Scientist: Our target is the bacterial protein HitA: MDNCIFCKIAAKEIPAQTVYEDGEMVCFKDINPAAPLHLLLIPKVHFDSLAHAAPEHQPLLGKMMLKVPEIAKASGLTDGFKTLINTGKGGGQEVFHLHIHIMGTPV

The starting design is a 74-residue minibinder: RHLTYAERAMEFAAEMAEIMRRIVANEGGLEGLSPRKRELYRRIMRILEHYRETGDADEEKAAEVIALLISFLA

Backbone model:
Amino acid sequence: MDNCIFCKIAAKEIPAQTVYEDGEMVCFKDINPAAPLHLLLIPKVHFDSLAHAAPEHQPLLGKMMLKVPEIAKASGLTDGFKTLINTGKGGGQEVFHLHIHIMGTPV
Amino acid sequence: RHLTYAERAMEFAAEMAEIMRRIVANEGGLEGLSPRKRELYRRIMRILEHYRETGDADEEKAAEVIALLISFLA
């Protein structure tokens, strides 16, 4: 069976501190953060990485990217933020469910 | 259904921790990790070793170790 930790968060099988959710994505806090604020935005549909994205993922990826600044602003990152996608083992990816890091110092 | 929710959560955490241990081995041990990840590793292992020694599953500890694993692996 699928043992993906992010799929379980999306399915509400594991609790998370959700800051945004809709029918296609969920964003939650990393409660042991690498920055003063550290958010993880994930699609509810599973695909391993940005390198595994297919044409059917294009509308979802577009929606997710446009949602990033909205989530960042609502979370206090109004003076800028870092958006990071680790892709593949060589890019530092350890959980193979696409996730976008949103990091910064809220003002 | 022979396990409690807390026991199932701890066993899931143990499975995810195997991924963590493989990462640590591939990095040449704890010295290959950032200070943040080394601290996360120690906290995760402390919770899991206590569970293995006692058999006592606790929902609060299961939630803690899963959050630490998310922080380590993400």
């Amino acid at each position: 069976m699928d043992n993906c930790i992010f799929c379980k968060i999306a399915a509400k099988e594991i609790p998370a501190q959700t800051v945004y959710e809709d029918g296609e994505m969920v964003c939650f806090k990393d409660i042991n953060p690498a920055a003063p604020l550290h958010l993880l935005l994930i699609p509810k549909v599973h695909f391993d990485s940005l390198a595994h994205a297919a044409p059917e993922h294009q509308p979802l990826l577009g929606k997710m990217m446009l949602k990033v600044p909205e989530i960042a602003k609502a979370s206090g990152l109004t003076d800028g933020f870092k958006t990071l996608i680790n892709t593949g083992k060589g890019g530092g990816q350890e959980v193979f469910h696409l996730h976008i890091h949103i990091m910064g110092t809220p003002v | 259904r022979h396990l409690t929710y807390a026991e199932r959560a701890m066993e899931f955490a143990a499975e995810m921790a195997e991924i963590m241990r493989r990462i640590v081995a591939n990095e040449g041990g704890l010295e290959g990790l950032s200070p943040r990840k080394r601290e996360l590793y120690r906290r995760i292992m402390r919770i899991l070793e206590h569970y293995r020694e006692t058999g006592d599953a606790d929902e609060e500890k299961a939630a803690e170790v899963i959050a630490l694993l998310i922080s380590f692996l993400a």

How does it sit on the target?

Colleague: Every structure and outcome here is a computed prediction, with nothing measured. The binder uses three helices. Phe12 and Met16 on helix 1, with Ile66 and Ile70 on helix 3, cover a hydrophobic patch around HitA's Ile5, Phe6 and Ile14. Arg36, Leu40 and Arg43 on helix 2, with Ser71 on helix 3, meet a polar target loop carrying Asp30 and Asn32. The binder's last residue, Ala74, reaches HitA's His101 and its own separate Leu40, that of the target.

Scientist: What does phenylalanine in place of the binder's Leu73 do?

Colleague: It ranks worse. Leucine, on helix 3, only grazes HitA's Glu94 and Val95. With phenylalanine the complex cannot be modelled reliably, so the cause is unclear.

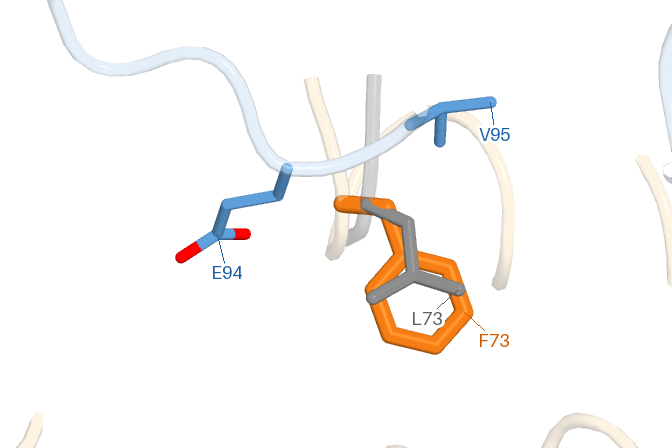
Phenylalanine (new side chain, orange) in place of Leu73 (old side chain, gray), with target Glu94 and Val95 (blue). Here and below, any dashes link polar atoms that lie close in one sampled model; the discussion ignores those that don't recur across predictions.

Scientist: And asparagine in place of Ala74?

Colleague: Computed binding is about unchanged. Alanine rests against target Leu40, its backbone hydrogen-bonded to His101. Asparagine packs against both and bonds to target His99. Elsewhere, contacts form around HitA's Pro15 while others disappear, perhaps balancing out. The starting design remains the parent sequence, the best so far and the basis for each substitution.

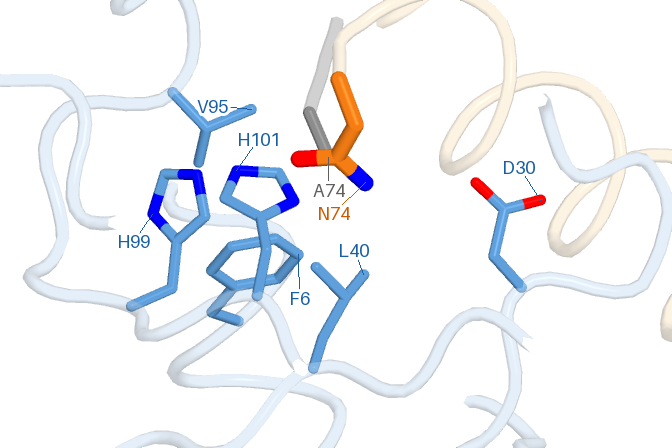
Asparagine in place of Ala74, with target Leu40, His99 and His101.

Scientist: What about glutamate in place of Ser71?

Colleague: Computed binding goes down. Serine hydrogen-bonds to HitA's Asp30 and Asn32, whereas the variant has no dependable placement. A longer, negative side chain probably fits badly beside the negative Asp30.

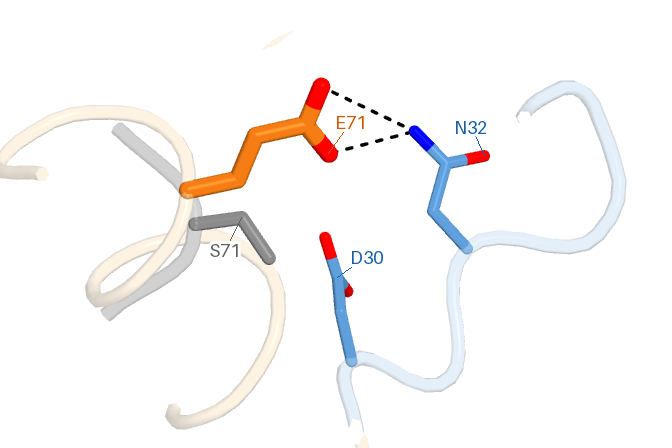
Glutamate in place of Ser71, with target Asp30 and Asn32.

Scientist: How does glutamate fare in place of Ala74?

Colleague: It is a poorer predicted binder. Alanine's contacts with target Leu40 and His101 give way to an uncertain arrangement of the chains. Since neutral asparagine is tolerated, the trouble may be extra length, or charge near HitA's Asp30.

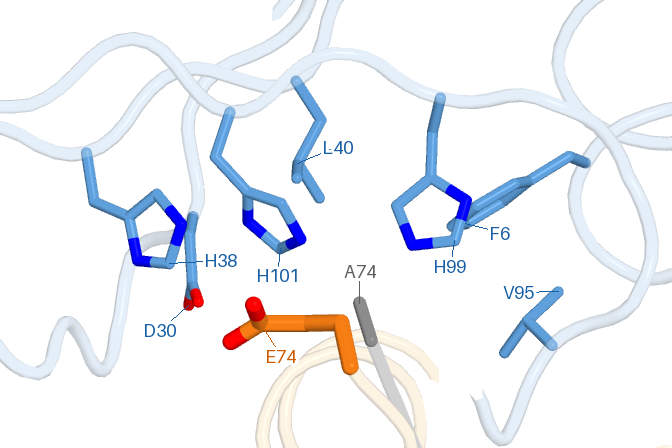
Glutamate in place of Ala74, with target Asp30, Leu40 and His101.

Scientist: Suppose there is phenylalanine in place of Ile70?

Colleague: That ranks worse. Isoleucine lies against target Ile5 and Phe6, and the variant cannot be positioned with confidence. Phenylalanine is hydrophobic too, but its rigid ring may be too bulky here.

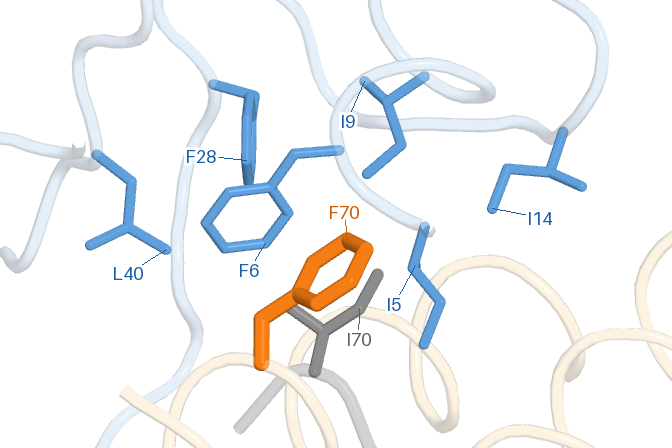
Phenylalanine in place of Ile70, with target Ile5, Phe6, Ile9 and Phe28.

Scientist: And serine in place of Thr4?

Colleague: The ranking is about the same, so threonine stays. Neither residue keeps a contact with HitA from this binder loop.

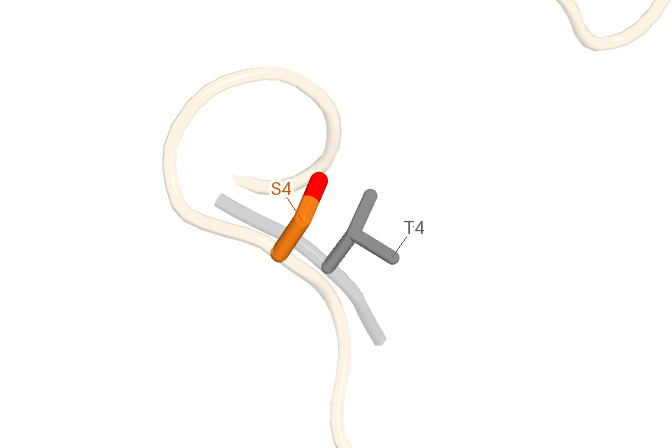
Serine in place of Thr4, with no target residue close enough to draw.

Scientist: What happens with histidine in place of Phe12?

Colleague: Computed binding goes down. Phenylalanine spreads across HitA's Asn3, Ile5, Lys8 and Ile14, while histidine yields no trustworthy complex. Its smaller, more polar ring is probably a poor cover for those isoleucines.

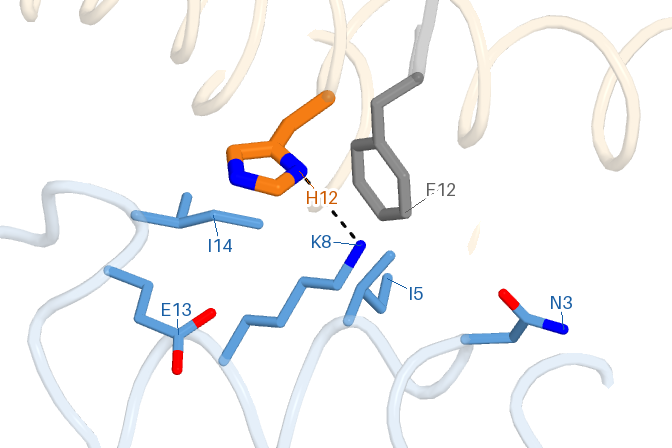
Histidine in place of Phe12, with target Asn3, Ile5, Lys8 and Ile14.

Scientist: How about glutamine in place of Met16?

Colleague: It ranks better and joins the parent sequence. Methionine simply leans on target Ile5. Glutamine keeps that contact and hydrogen-bonds to the backbone of target Asn3, while the binder's Ile66 also reaches Ile5. An amide seems to suit this edge of the patch, where a backbone partner is available.

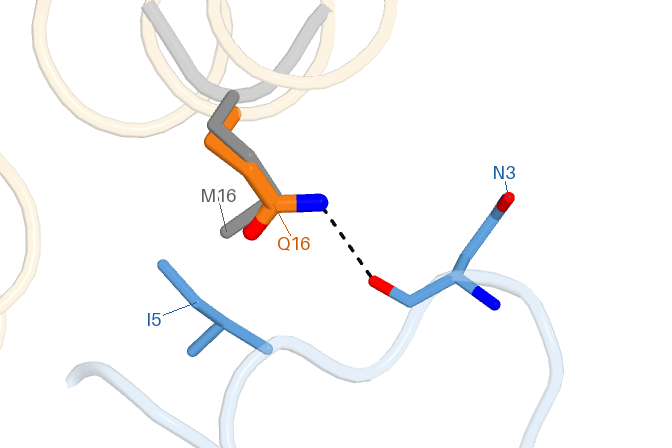
Glutamine in place of Met16, with target Asn3 and Ile5.

Scientist: What does lysine in place of Glu27 do?

Colleague: Computed binding goes up, and Lys27 is carried forward with Gln16. The substitution reverses a charge on helix 1, but neither side chain holds a contact with HitA. The binder's Ile66 even loses target Ile5, and its Ile70 loses target Phe6. The contacts do not explain this gain.

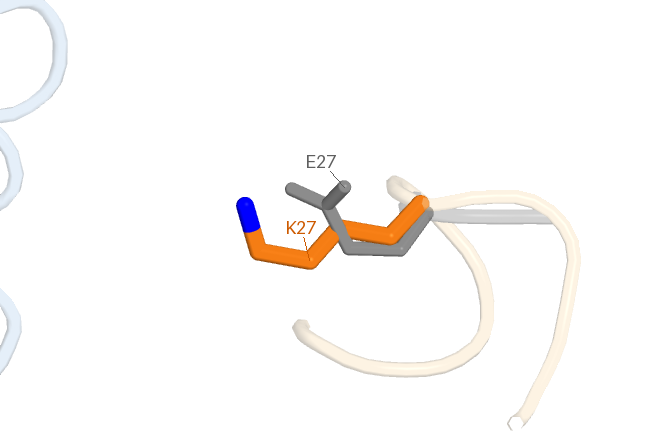
Lysine in place of Glu27, with no target residue close enough to draw.

Scientist: On that parent sequence, what about valine in place of Ile70?

Colleague: It ranks about level, so isoleucine stays. Ile70 now touches HitA's Ile5 and Ile9, and valine retains only Ile5. Taken with the phenylalanine trial, this suggests the position accepts a little trimming more readily than added bulk.

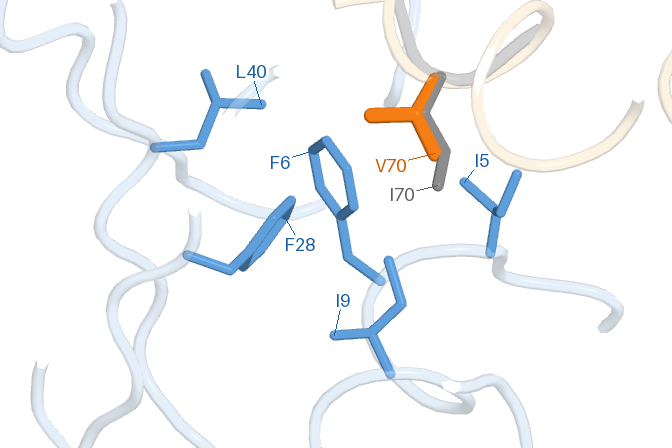
Valine in place of Ile70, with target Ile5, Phe6 and Ile9.

Scientist: And histidine in place of the binder's Leu40?

Colleague: That is a far poorer predicted binder. Both side chains sit against target Asn32, so the contacts offer no clear reason. Leucine may shelter the hydrogen bonds around Asn32, or support the binder's own helices, in a way a polar ring cannot.

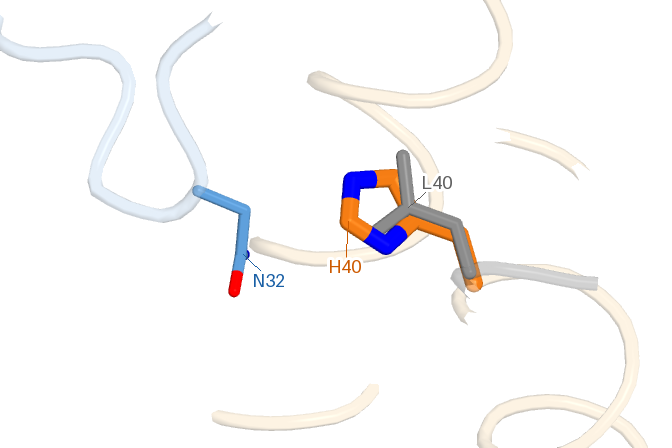
Histidine in place of binder Leu40, with target Asn32.

Scientist: What comes of tryptophan in place of Ala74?

Colleague: Computed binding goes down sharply. In this parent sequence, alanine touches target Leu40 and its backbone bonds to His99 and His101. Tryptophan exchanges those interactions for a hydrogen bond to HitA's Asp30 and packing against its Ala34, His38 and His101. The large ring probably pushes the binder's tail out of position.

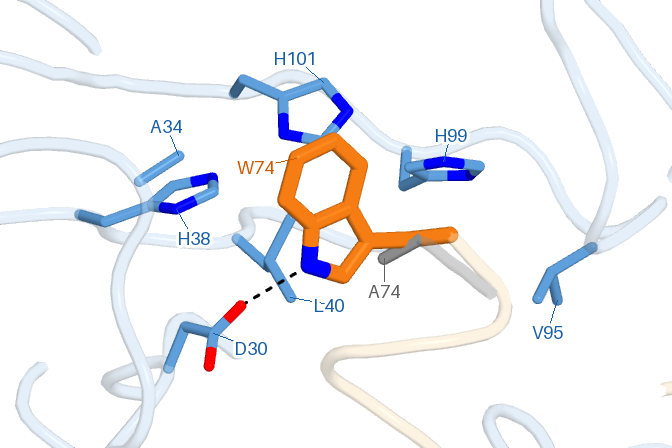
Tryptophan in place of Ala74, with target Asp30, Ala34, His38 and His101.

Scientist: And glycine in place of Ala74?

Colleague: It ranks far worse. The packing against target Leu40 and the bonds to the histidines vanish, leaving only glancing contacts. A new salt bridge from binder Lys37 to target Glu94 does not compensate. Without a side chain, the terminus may be too flexible to stay seated.

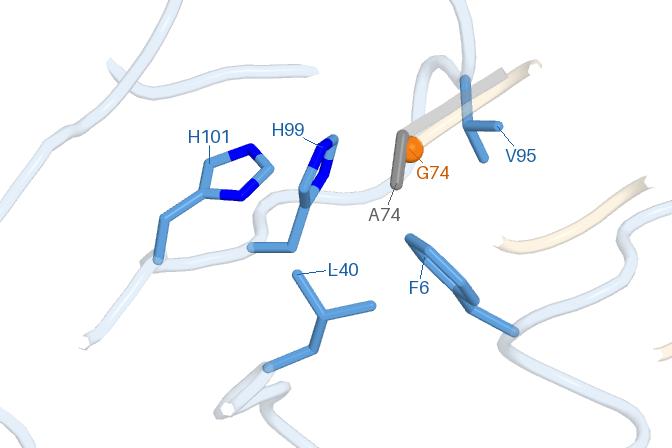
Glycine in place of Ala74, with target Leu40, His99 and His101.

Scientist: How does glutamate in place of Phe12 do?

Colleague: It makes a much poorer predicted binder. Glutamate still touches HitA's Lys8 and Ile14, and forms a salt bridge with that lysine, but loses Asn3 and Ile5. Contacts also appear elsewhere, including a salt bridge from binder Lys27 to target Glu94. As the histidine trial suggests, hydrophobic coverage seems to matter here, and pairing charges does not replace it.

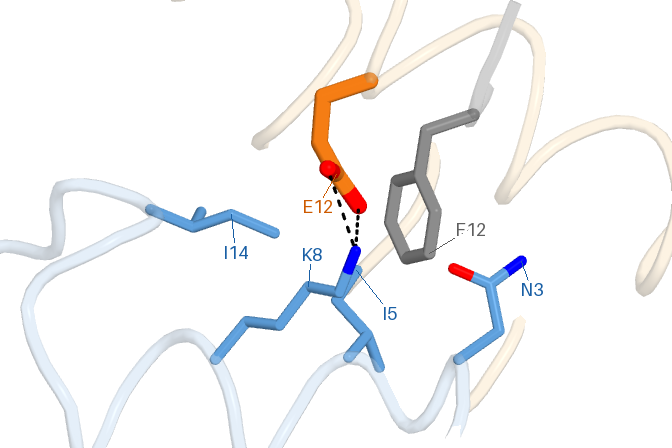
Glutamate in place of Phe12, with target Asn3, Ile5, Lys8 and Ile14.

Scientist: What about valine in place of Ala9?

Colleague: Computed binding goes up by a large margin, and Val9 enters the parent sequence. Alanine, on helix 1, makes no lasting contact, whereas valine reaches HitA's Ile14 and Pro15. The binder's Ala63 also meets Pro15 and its Ile70 meets target Phe28, although Ala74 loses its backbone bond to target His101. Valine's branched side chain probably fills a gap beside the hydrophobic patch.

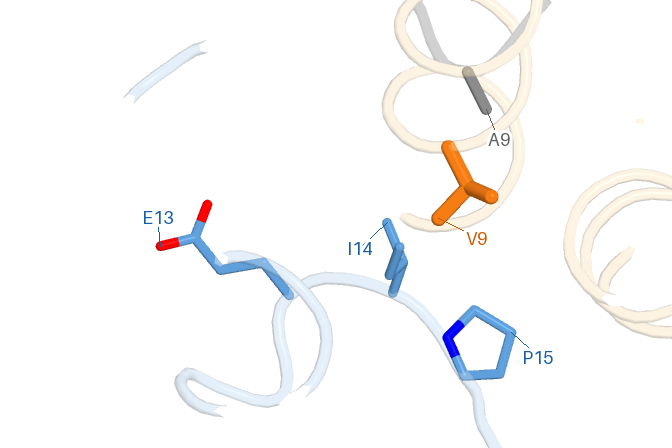
Valine in place of Ala9, with target Glu13, Ile14 and Pro15.

Scientist: And tryptophan in place of Val9?

Colleague: That ranks far worse. Tryptophan keeps target Ile14 and Pro15 and bonds to the backbone of Glu13. The binder's tail gains contacts, but its Ala63 and Ile70 part from target Pro15 and Phe28, respectively. The ring may overfill the gap and shift helix 3.

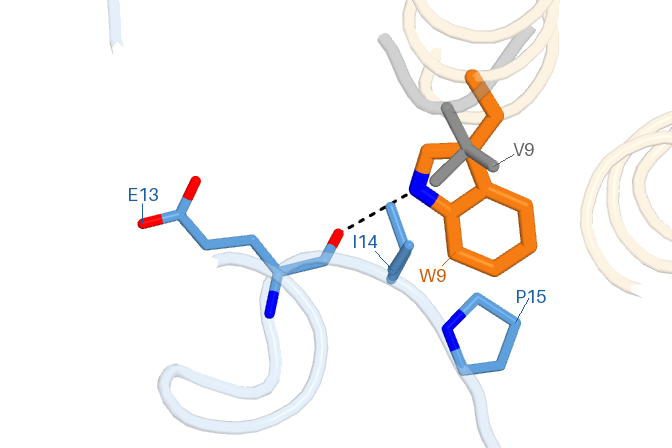
Tryptophan in place of Val9, with target Glu13, Ile14 and Pro15.

Scientist: What does aspartate in place of Ala67 change?

Colleague: Computed binding holds roughly steady, and alanine is kept. Either residue rests on target Ile31 from helix 3. The binder's Ile66 gains target Pro15, while its Ile70 loses target Ile5. Perhaps the charge is tolerated because it can face the solvent.

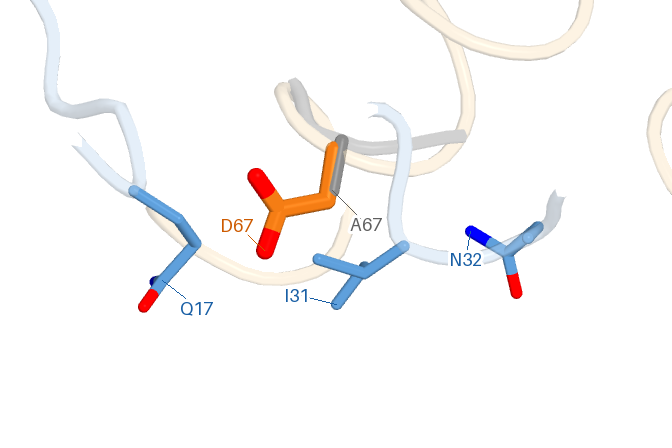
Aspartate in place of Ala67, with target Gln17, Ile31 and Asn32.

Scientist: How about methionine in place of Ile66?

Colleague: It is a far poorer predicted binder. Methionine keeps isoleucine's contact with target Ile14 and adds Ile5. New hydrogen bonds appear elsewhere, but binder Val9 loses target Pro15. The longer, flexible chain may disturb neighbouring packing, though the contacts hardly account for so large a drop.

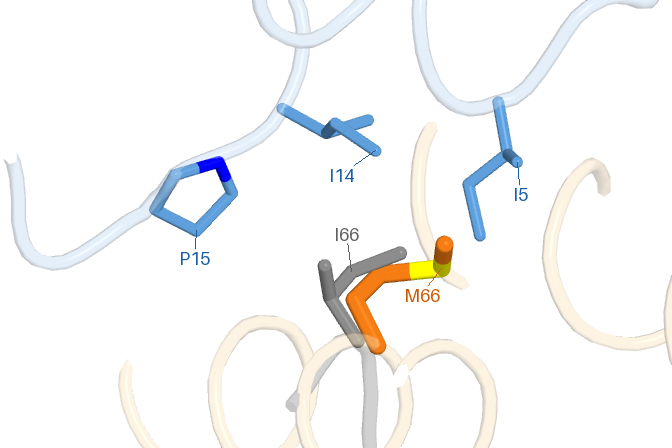
Methionine in place of Ile66, with target Ile5, Ile14 and Pro15.

Scientist: And leucine in place of Gln16?

Colleague: Computed binding goes down steeply. Leucine's side chain cannot make glutamine's hydrogen bond to the backbone of HitA's Asn3, and it only brushes Ile5. Despite gains elsewhere, binder Val9 leaves target Ile14 and Pro15, and binder Ala63 leaves Pro15 too. Since methionine also ranks below glutamine, that bond plausibly helps position helix 1.

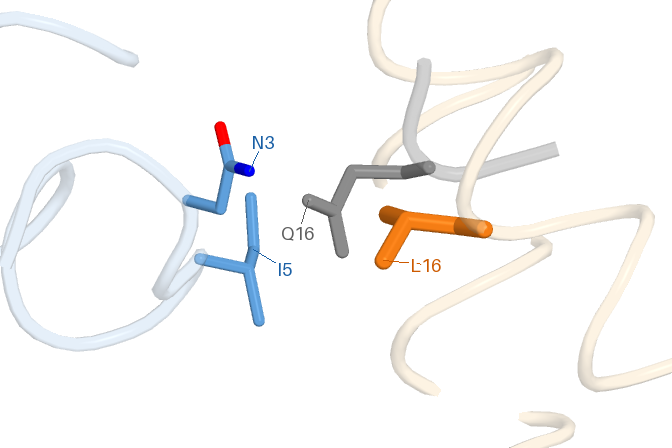
Leucine in place of Gln16, with target Asn3 and Ile5.

Scientist: Which design ranks best overall?

Colleague: The one with valine in place of Ala9, glutamine in place of Met16 and lysine in place of Glu27. It ranks far better than the start, and its interface is predicted with confidence.

Its sequence is: RHLTYAERVMEFAAEQAEIMRRIVANKGGLEGLSPRKRELYRRIMRILEHYRETGDADEEKAAEVIALLISFLA

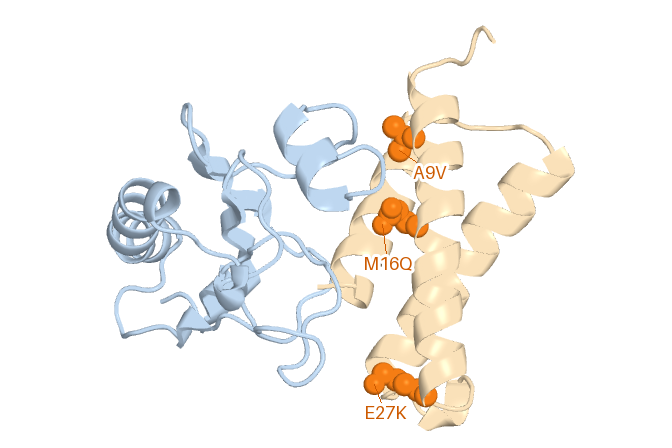
The whole final complex, with HitA pale blue, the binder pale orange and side chains that differ from the start as orange spheres.

Scientist: So what does HitA want from a binder?

Colleague: The predictions favor closely fitted hydrophobic side chains over the target's Ile5, Ile14 and Pro15. On the binder, that means valine at 9, phenylalanine at 12, isoleucine at 66, and isoleucine or valine at 70. At the edge of that patch they favor glutamine at 16, bonded to the backbone of target Asn3.

At HitA's Asp30 and Asn32, they favor the binder's small, hydrogen-bonding Ser71 and nonpolar Leu40. Its Arg36 and Arg43 add polar contacts there, though no trial varies them. Position 74 suits a modest, neutral side chain such as alanine or asparagine. Lysine is preferred to glutamate at 27 for unclear reasons, while serine at 4 and aspartate at 67 make little difference.

The predictions argue against large aromatic rings at 9, 70, 73 and 74, polar replacements at 12 and 40, glutamate at 71 or 74, glycine at 74, methionine at 66 and leucine at 16. Several of those add contacts and still rank worse, so an extra hydrogen bond or salt bridge seems worth having only when the surrounding fit is preserved.